Engineer: The target is a DUF3303 domain-containing protein from Alphaproteobacteria.

Target sequence: MLYHLKYVLYDDKKLAAQEYYKNMTQEERDGEFPEGVTKIARVHNSASGYGYVIVDAESHEKLHGFMMSWAPMCTFPQVEAMIDDEGLLKVI

Starting nanobody, numbered sequentially along the chain: DVQLVESGGGLVQPGGSLRLSCAASGRPVDRYANGWFRQAPGKEREFVVAITVFGLILDAVSLEGRFTISRDNAKNTVYLQINSLRPEDTAVYYCASSPSFYYGLLPTEDSFDYWGQGTLVTVSS

Predicted structure:
């Protein structure tokens, strides 16, 4: 299931979160998204400390588990269910 | 290489307390998720408690909060504090490590990619 997420870093966590991301090893990057949640795309507004990510999640619970793993660092003010072009063709 | 070495197991009295240590190398304990599992004789390995990279704690509800995880970044060591020990807590306790940021679902053995050799805790009956 595809989801479009907006994340917003807390003002006092932005630099810490960005430093953490900068210093991630490949092993840490490979583990950023848990089993059942796949990153499709992610873009960042670095100066303002927010961004967007499209993920494919196997379930609502796995999506929430991913978002909650980041809860000390950010909120997710937008969480939207999406479909791709193939999915759109099936429902129109 | 990643290596995890548990220590602090032994024989304890019911109602007592024990602190297990997991000395880690190859992975900073403040940059990885860390967990504790246990395996009683004749049983499957079961989840006890974990801490995520950002410090969120996930514990097994059935253990009634008697198990507390912590970490010391300077010593690169993870601890398991076991309080109000019961005979059914007799098990081999394993520490584990993962790059995962997961929270909200109980971890399984497949959630962790590195494991220690275990330390035996025996609670006298």
């Amino acid at each position: 299931m595809l989801y479009h997420l907006k994340y917003v870093l807390y003002d006092d966590k932005k630099l810490a979160a960005q430093e953490y991301y900068k210093n991630m090893t490949q092993e840490e990057r490979d583990g950023e998204f848990p089993e059942g949640v796949t990153k499709i795309a992610r873009v960042h507004n670095s100066a303002s400390g927010y961004g967007y990510v499209i993920v494919d999640a196997e379930s609502h619970e796995k999506l929430h588990g991913f978002m909650m793993s980041w809860a000390p660092m950010c909120t997710f003010p937008q969480v939207e269910a999406m479909i791709d072009d193939e999915g759109l063709l099936k429902v129109i | 290489d990643v290596q995890l070495v548990e220590s602090g197991g032994g024989l304890v009295q019911p109602g007592g307390s024990l602190r297990l240590s997991c000395a880690a190398s190859g992975r900073p304990v403040d940059r990885y998720a860390n967990g504790w599992f246990r395996q009683a004789p004749g049983k499957e390995r079961e989840f006890v408690v974990a801490i995520t990279v950002f410090g969120l704690i996930l514990d097994a509800v059935s253990l009634e909060g008697r198990f507390t995880i912590s970490r010391d970044n300077a010593k690169n060591t993870v601890y398991l504090q076991i309080n109000s020990l019961r005979p059914e807590d007799t098990a081999v306790y394993y520490c584990a490590s993962s790059p995962s940021f997961y929270y909200g679902l109980l971890p399984t053995e497949d959630s962790f990619d590195y494991w220690g050799q275990g330390t035996l805790v025996t609670v006298s009956s």

Analyst: All structures and binding effects here are computational predictions, not measurements.

Engineer: Suppose Phe101 to Lys and Tyr103 to Pro are introduced into the binder's CDR3. What happens to binding?

Analyst: Probably little changes. Neither the start nor this variant has a reliable pose, so there are no contacts to compare. The start remains the working design.

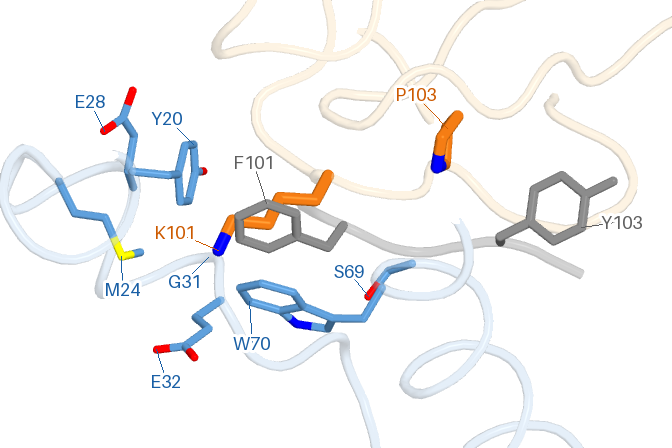
Phe101 to Lys and Tyr103 to Pro, with old side chains gray, new ones orange and target residues, including Tyr20, Met24 and Trp70, blue. Throughout, dashed lines are the polar contacts of just the one model drawn; some don't hold up in repeat predictions, and the text doesn't count them.

Engineer: Does the Tyr103 to Phe variant hold the target more tightly?

Analyst: The prediction says yes, and this becomes the working design. The edit removes only a hydroxyl, and Phe103 makes no consistent target contact, so the benefit may be indirect, perhaps through loop shape.

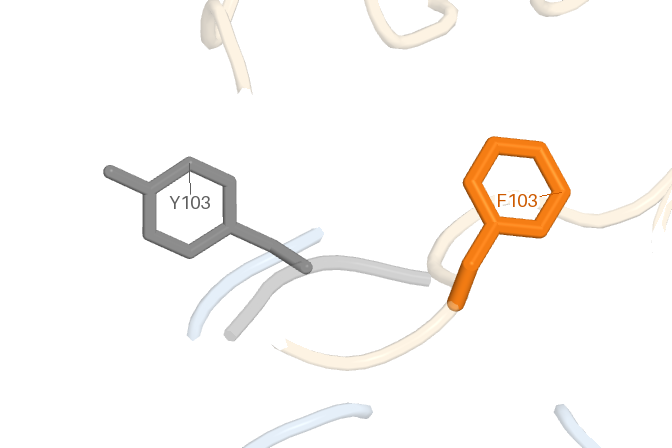
Tyr103 to Phe, with the old binder laid onto the new pose and no target residue close enough to draw.

Engineer: In which direction does Leu56 to Tyr, in CDR2, push binding?

Analyst: Sharply downward, as modelled. Leu56 rests against the target's Pro72, a nonpolar pairing, while the variant has no dependable pose. The larger ring may fit there less well.

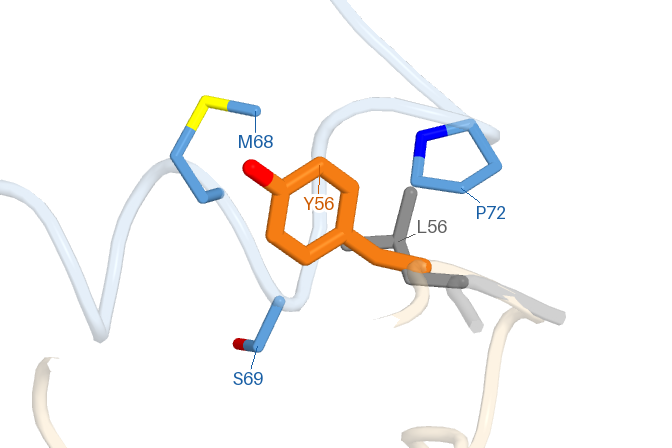
Leu56 to Tyr, with the target's Met68, Ser69 and Pro72.

Engineer: How do Asp30 to Thr and Asp113 to Trp alter recognition?

Analyst: Predicted recognition worsens. Asp30 in CDR1 grazes the target's Tyr20, and Asp113 in CDR3 lies near the like-charged target Glu27. Removing that repulsion might seem helpful, but the pose becomes uncertain, and neither edit can be blamed individually.

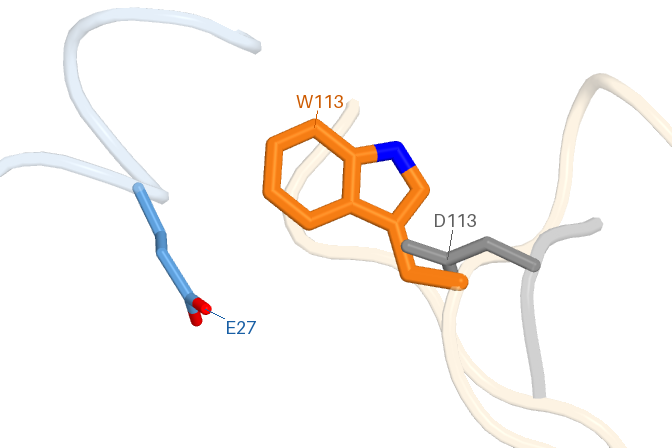
Asp113 to Trp, with the target's Glu27.

Engineer: Do Tyr32 to His and Val53 to Ala weaken binding?

Analyst: Yes, they are predicted to. The binder's Tyr32, in CDR1, hydrogen-bonds to target Glu27 and lies against Glu27 and Glu28, while Val53 in CDR2 meets target Tyr20. Both replacements are shorter and may fall short of those partners; no trustworthy pose emerges.

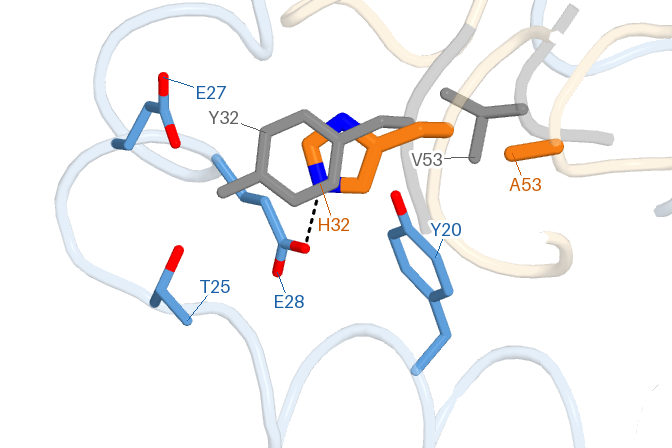
Tyr32 to His and Val53 to Ala, with the target's Tyr20, Glu27 and Glu28.

Engineer: Do Arg31 to His and Ser100 to Asn reduce binding?

Analyst: No, they increase predicted binding, and both join the working design. In CDR1, His31 keeps arginine's packing against the target's Tyr20, Asn23 and Glu28. It gives up hydrogen bonds to Tyr20 and Asn23, and replaces the Glu28 salt bridge with a hydrogen bond. In CDR3, Ser100 brushes target Gly31 and Pro34, Asn100 only Gly31.

Meanwhile, the binder's Arg27 moves its salt bridge from target Glu27 to Glu28 and gains contacts with Asn23 and Thr25. Binder Tyr32 stops packing against Glu27, and Asp113 no longer sits near that charge. The rearrangement may explain the gain, but neither edit can take sole credit.

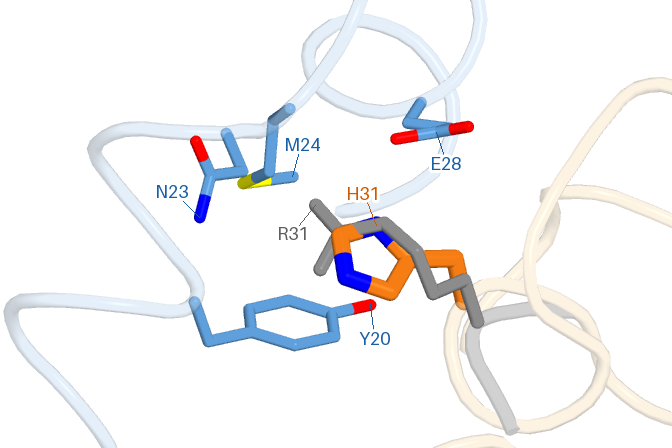
Arg31 to His, with the target's Tyr20, Asn23 and Glu28.

Engineer: Suppose His31 to Arg and Phe101 to Gly go in together. What happens?

Analyst: Binding likely weakens greatly, with no reliable pose left. Phe101 nestles among the target's Tyr20, Met24, Gly31, Glu32, Ser69 and Trp70, and shares a backbone hydrogen bond with Gly31. Glycine has no side chain to fill that space. Arg31 has supported a pose before, so I suspect the missing ring, though the edits are confounded.

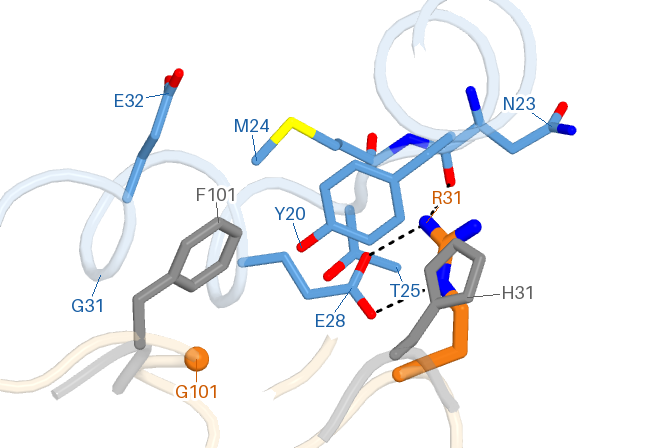
His31 to Arg and Phe101 to Gly, with the target's Tyr20, Met24, Glu28 and Gly31.

Engineer: Does Phe101 to Ala alone give a tighter hold?

Analyst: Seemingly not; the predicted grip loosens drastically and the pose becomes uncertain. This isolates position 101, suggesting that a methyl cannot replace a large hydrophobic ring against the target's Met24 and Trp70.

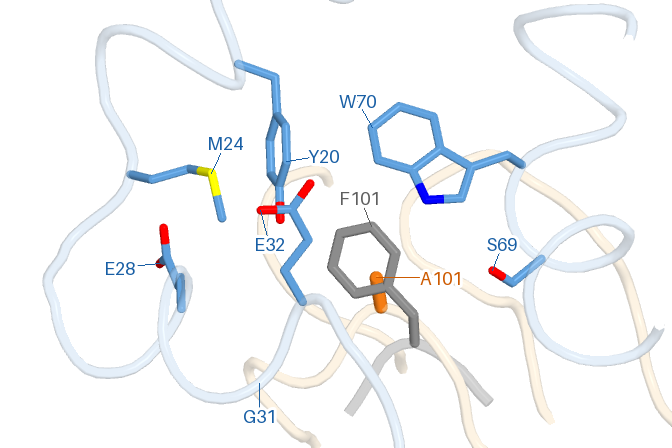
Phe101 to Ala, with the target's Tyr20, Met24 and Trp70.

Engineer: Which way does Phe101 to Ala with Leu105 to Asp push binding?

Analyst: Steeply downward in the prediction. Ala101 keeps the backbone bond to target Gly31 but loses all the ring's packing. In CDR3, Leu105 has no stable contact, Asp105 just reaches target Lys62, and Tyr102 gains contact with target Ser69. Evidently these cannot make up for the ring.

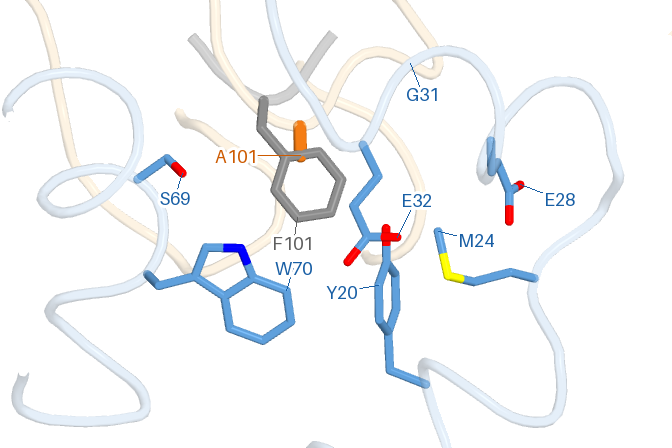
Phe101 to Ala, with the target's Met24, Gly31 and Trp70.

Engineer: How do Leu56 to Tyr and Phe101 to Ala together alter recognition?

Analyst: Modelled recognition becomes far worse, without a credible pose. The pair removes both the leucine against target Pro72 and the ring against Met24 and Trp70. Ala101 alone already causes a large loss, so tyrosine's share is unclear.

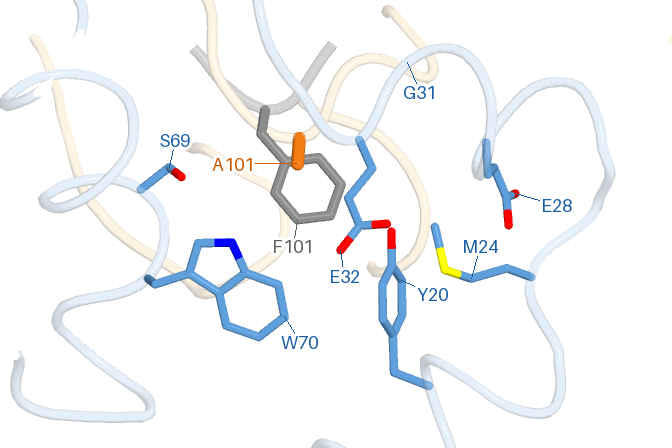
Phe101 to Ala, with the target's Met24, Ser69 and Trp70.

Engineer: Does Leu56 to Tyr paired with Leu105 to Asp weaken binding?

Analyst: No, predicted binding looks about the same, and the working design stays. Position 56 trades target Pro72 for Met68, and neither residue at 105 makes a lasting contact. Binder Asn100 picks up target Pro34, and Tyr102 picks up Phe66 and Ser69, which may offset the lost contact.

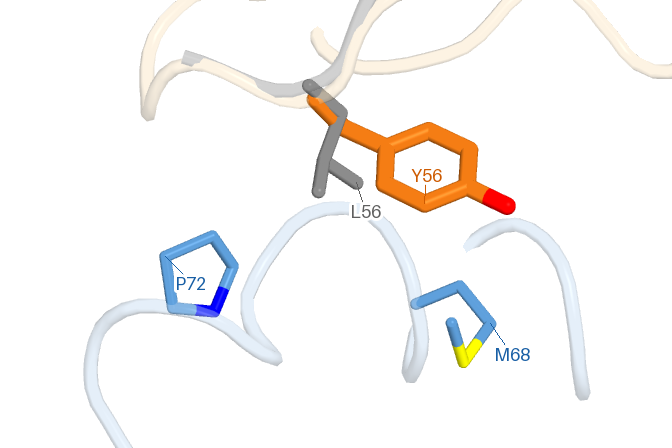
Leu56 to Tyr, with the target's Met68 and Pro72.

Engineer: Does Leu56 to Tyr by itself reduce binding of the current design?

Analyst: Yes, it reduces predicted binding. Tyr56 loses target Pro72 and finds no regular partner. Asp105 therefore seems to compensate in the previous variant, presumably indirectly.

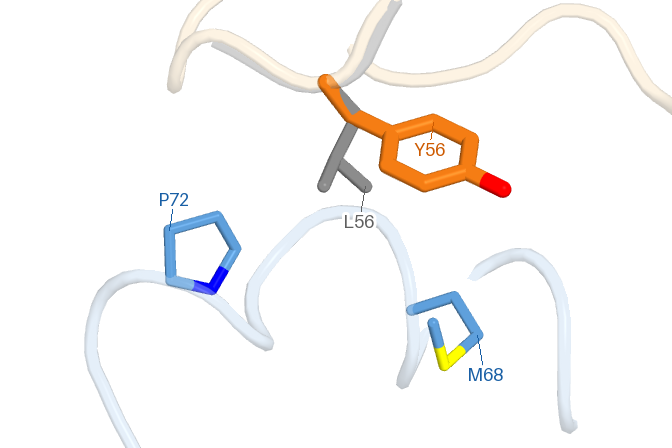
Leu56 to Tyr, with the target's Met68 and Pro72.

Engineer: Suppose Arg27 to Tyr is introduced into CDR1. What happens?

Analyst: Binding probably weakens. The binder's Arg27 forms a salt bridge with target Glu28, hydrogen-bonds to the Asn23 backbone and lies against Thr25. Uncharged tyrosine keeps none of this, and binder His31 also stops packing against Asn23. A long, positive side chain appears to suit this acidic spot.

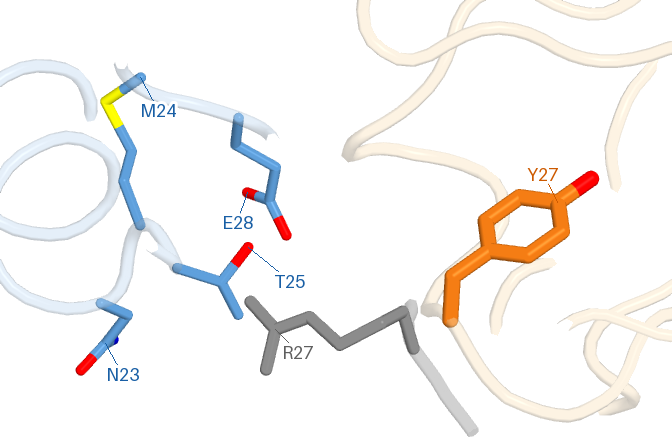
Arg27 to Tyr, with the target's Asn23, Thr25 and Glu28.

Engineer: Does the Thr52 to Ser variant hold on more tightly?

Analyst: Seemingly not; its modelled grip loosens. Neither residue at this CDR2 position consistently touches the target, yet binder Phe101 loses its packing against target Gly31. Threonine's methyl may help support the binding loops.

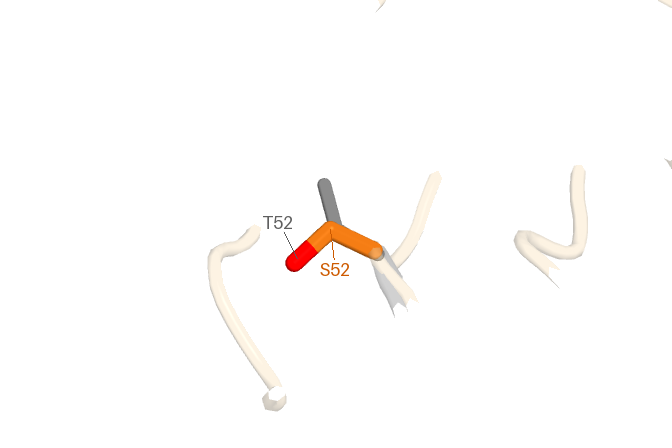
Thr52 to Ser, with no target residue close enough to draw.

Engineer: In which direction does Val53 to Gln push binding?

Analyst: Upward, by prediction, so Gln53 enters the working design. Like valine, it only skims target Tyr20. Elsewhere, binder Asp30 gains a backbone hydrogen bond to Tyr20 and Tyr32 packs against target Glu27 again, while Phe101 loses Tyr20. The longer, polar side chain may help by shifting its neighbors.

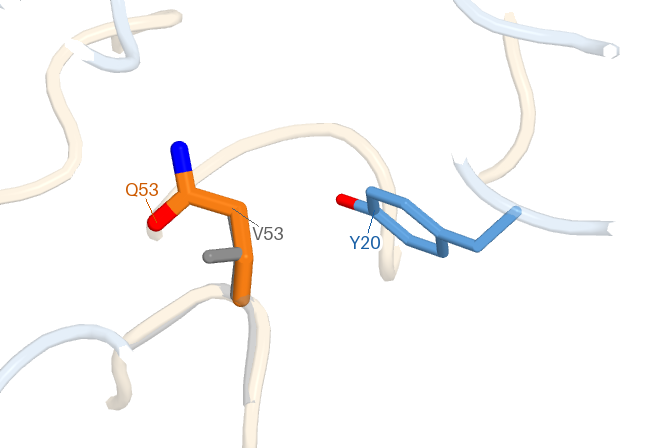
Val53 to Gln, with the target's Tyr20.

Engineer: How do His31 to Ser and Asn100 to Ile alter recognition?

Analyst: Predicted recognition worsens greatly, and no dependable pose remains. Serine is probably too small to span the target's Tyr20, Asn23 and Glu28 as His31 does. Isoleucine puts a branched, nonpolar group where Asn100 lightly touches target Gly31. Either could be responsible.

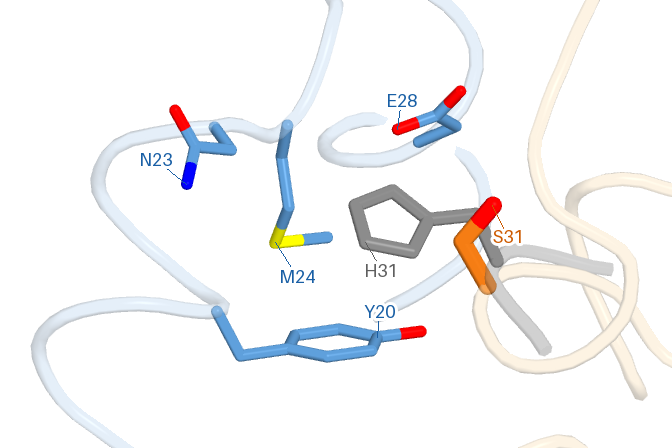
His31 to Ser, with the variant laid onto the earlier design's pose beside the target's Tyr20, Asn23 and Glu28.

Engineer: Which design is best overall?

Analyst: The one carrying Arg31 to His, Val53 to Gln, Ser100 to Asn and Tyr103 to Phe. It is predicted to bind far better than the start, with moderate confidence in the interface.

Final sequence: DVQLVESGGGLVQPGGSLRLSCAASGRPVDHYANGWFRQAPGKEREFVVAITQFGLILDAVSLEGRFTISRDNAKNTVYLQINSLRPEDTAVYYCASSPNFYFGLLPTEDSFDYWGQGTLVTVSS

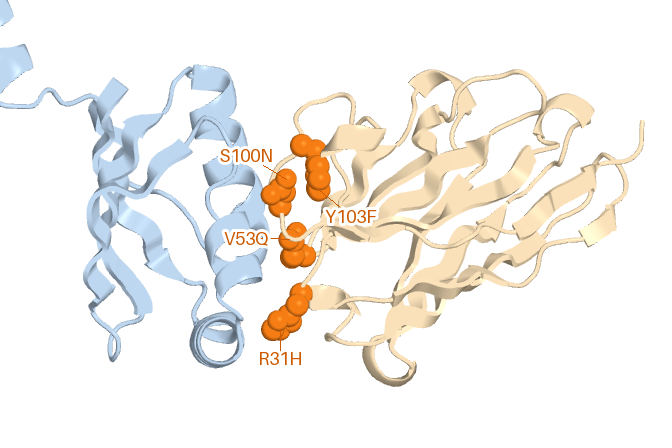
The whole final complex, with the target pale blue, the binder pale orange and side chains that differ from the start as orange spheres.

Engineer: What does this target want from a binder?

Analyst: The predictions favor hydrophobic packing beside a polar network on a largely helical surface. The binder's Phe101 supplies a large ring against target Met24 and Trp70. Phe54 covers the target's Tyr20, Trp70, Pro72 and Met73, though it is never varied, and Leu56 adds a nonpolar contact with Pro72.

For the target's acidic Glu27 and Glu28, they favor positive charge and hydrogen-bonding rings: binder Arg27 and His31 at Glu28, Tyr32 and Tyr114 at Glu27. Thr52, Gln53 and Phe103 are also preferred, despite little direct contact.

They disfavor small residues at binder position 101, tyrosine at 27, serine at 52 and tyrosine alone at 56. Shortening 31 or 32 also looks risky, though that evidence comes only from paired edits.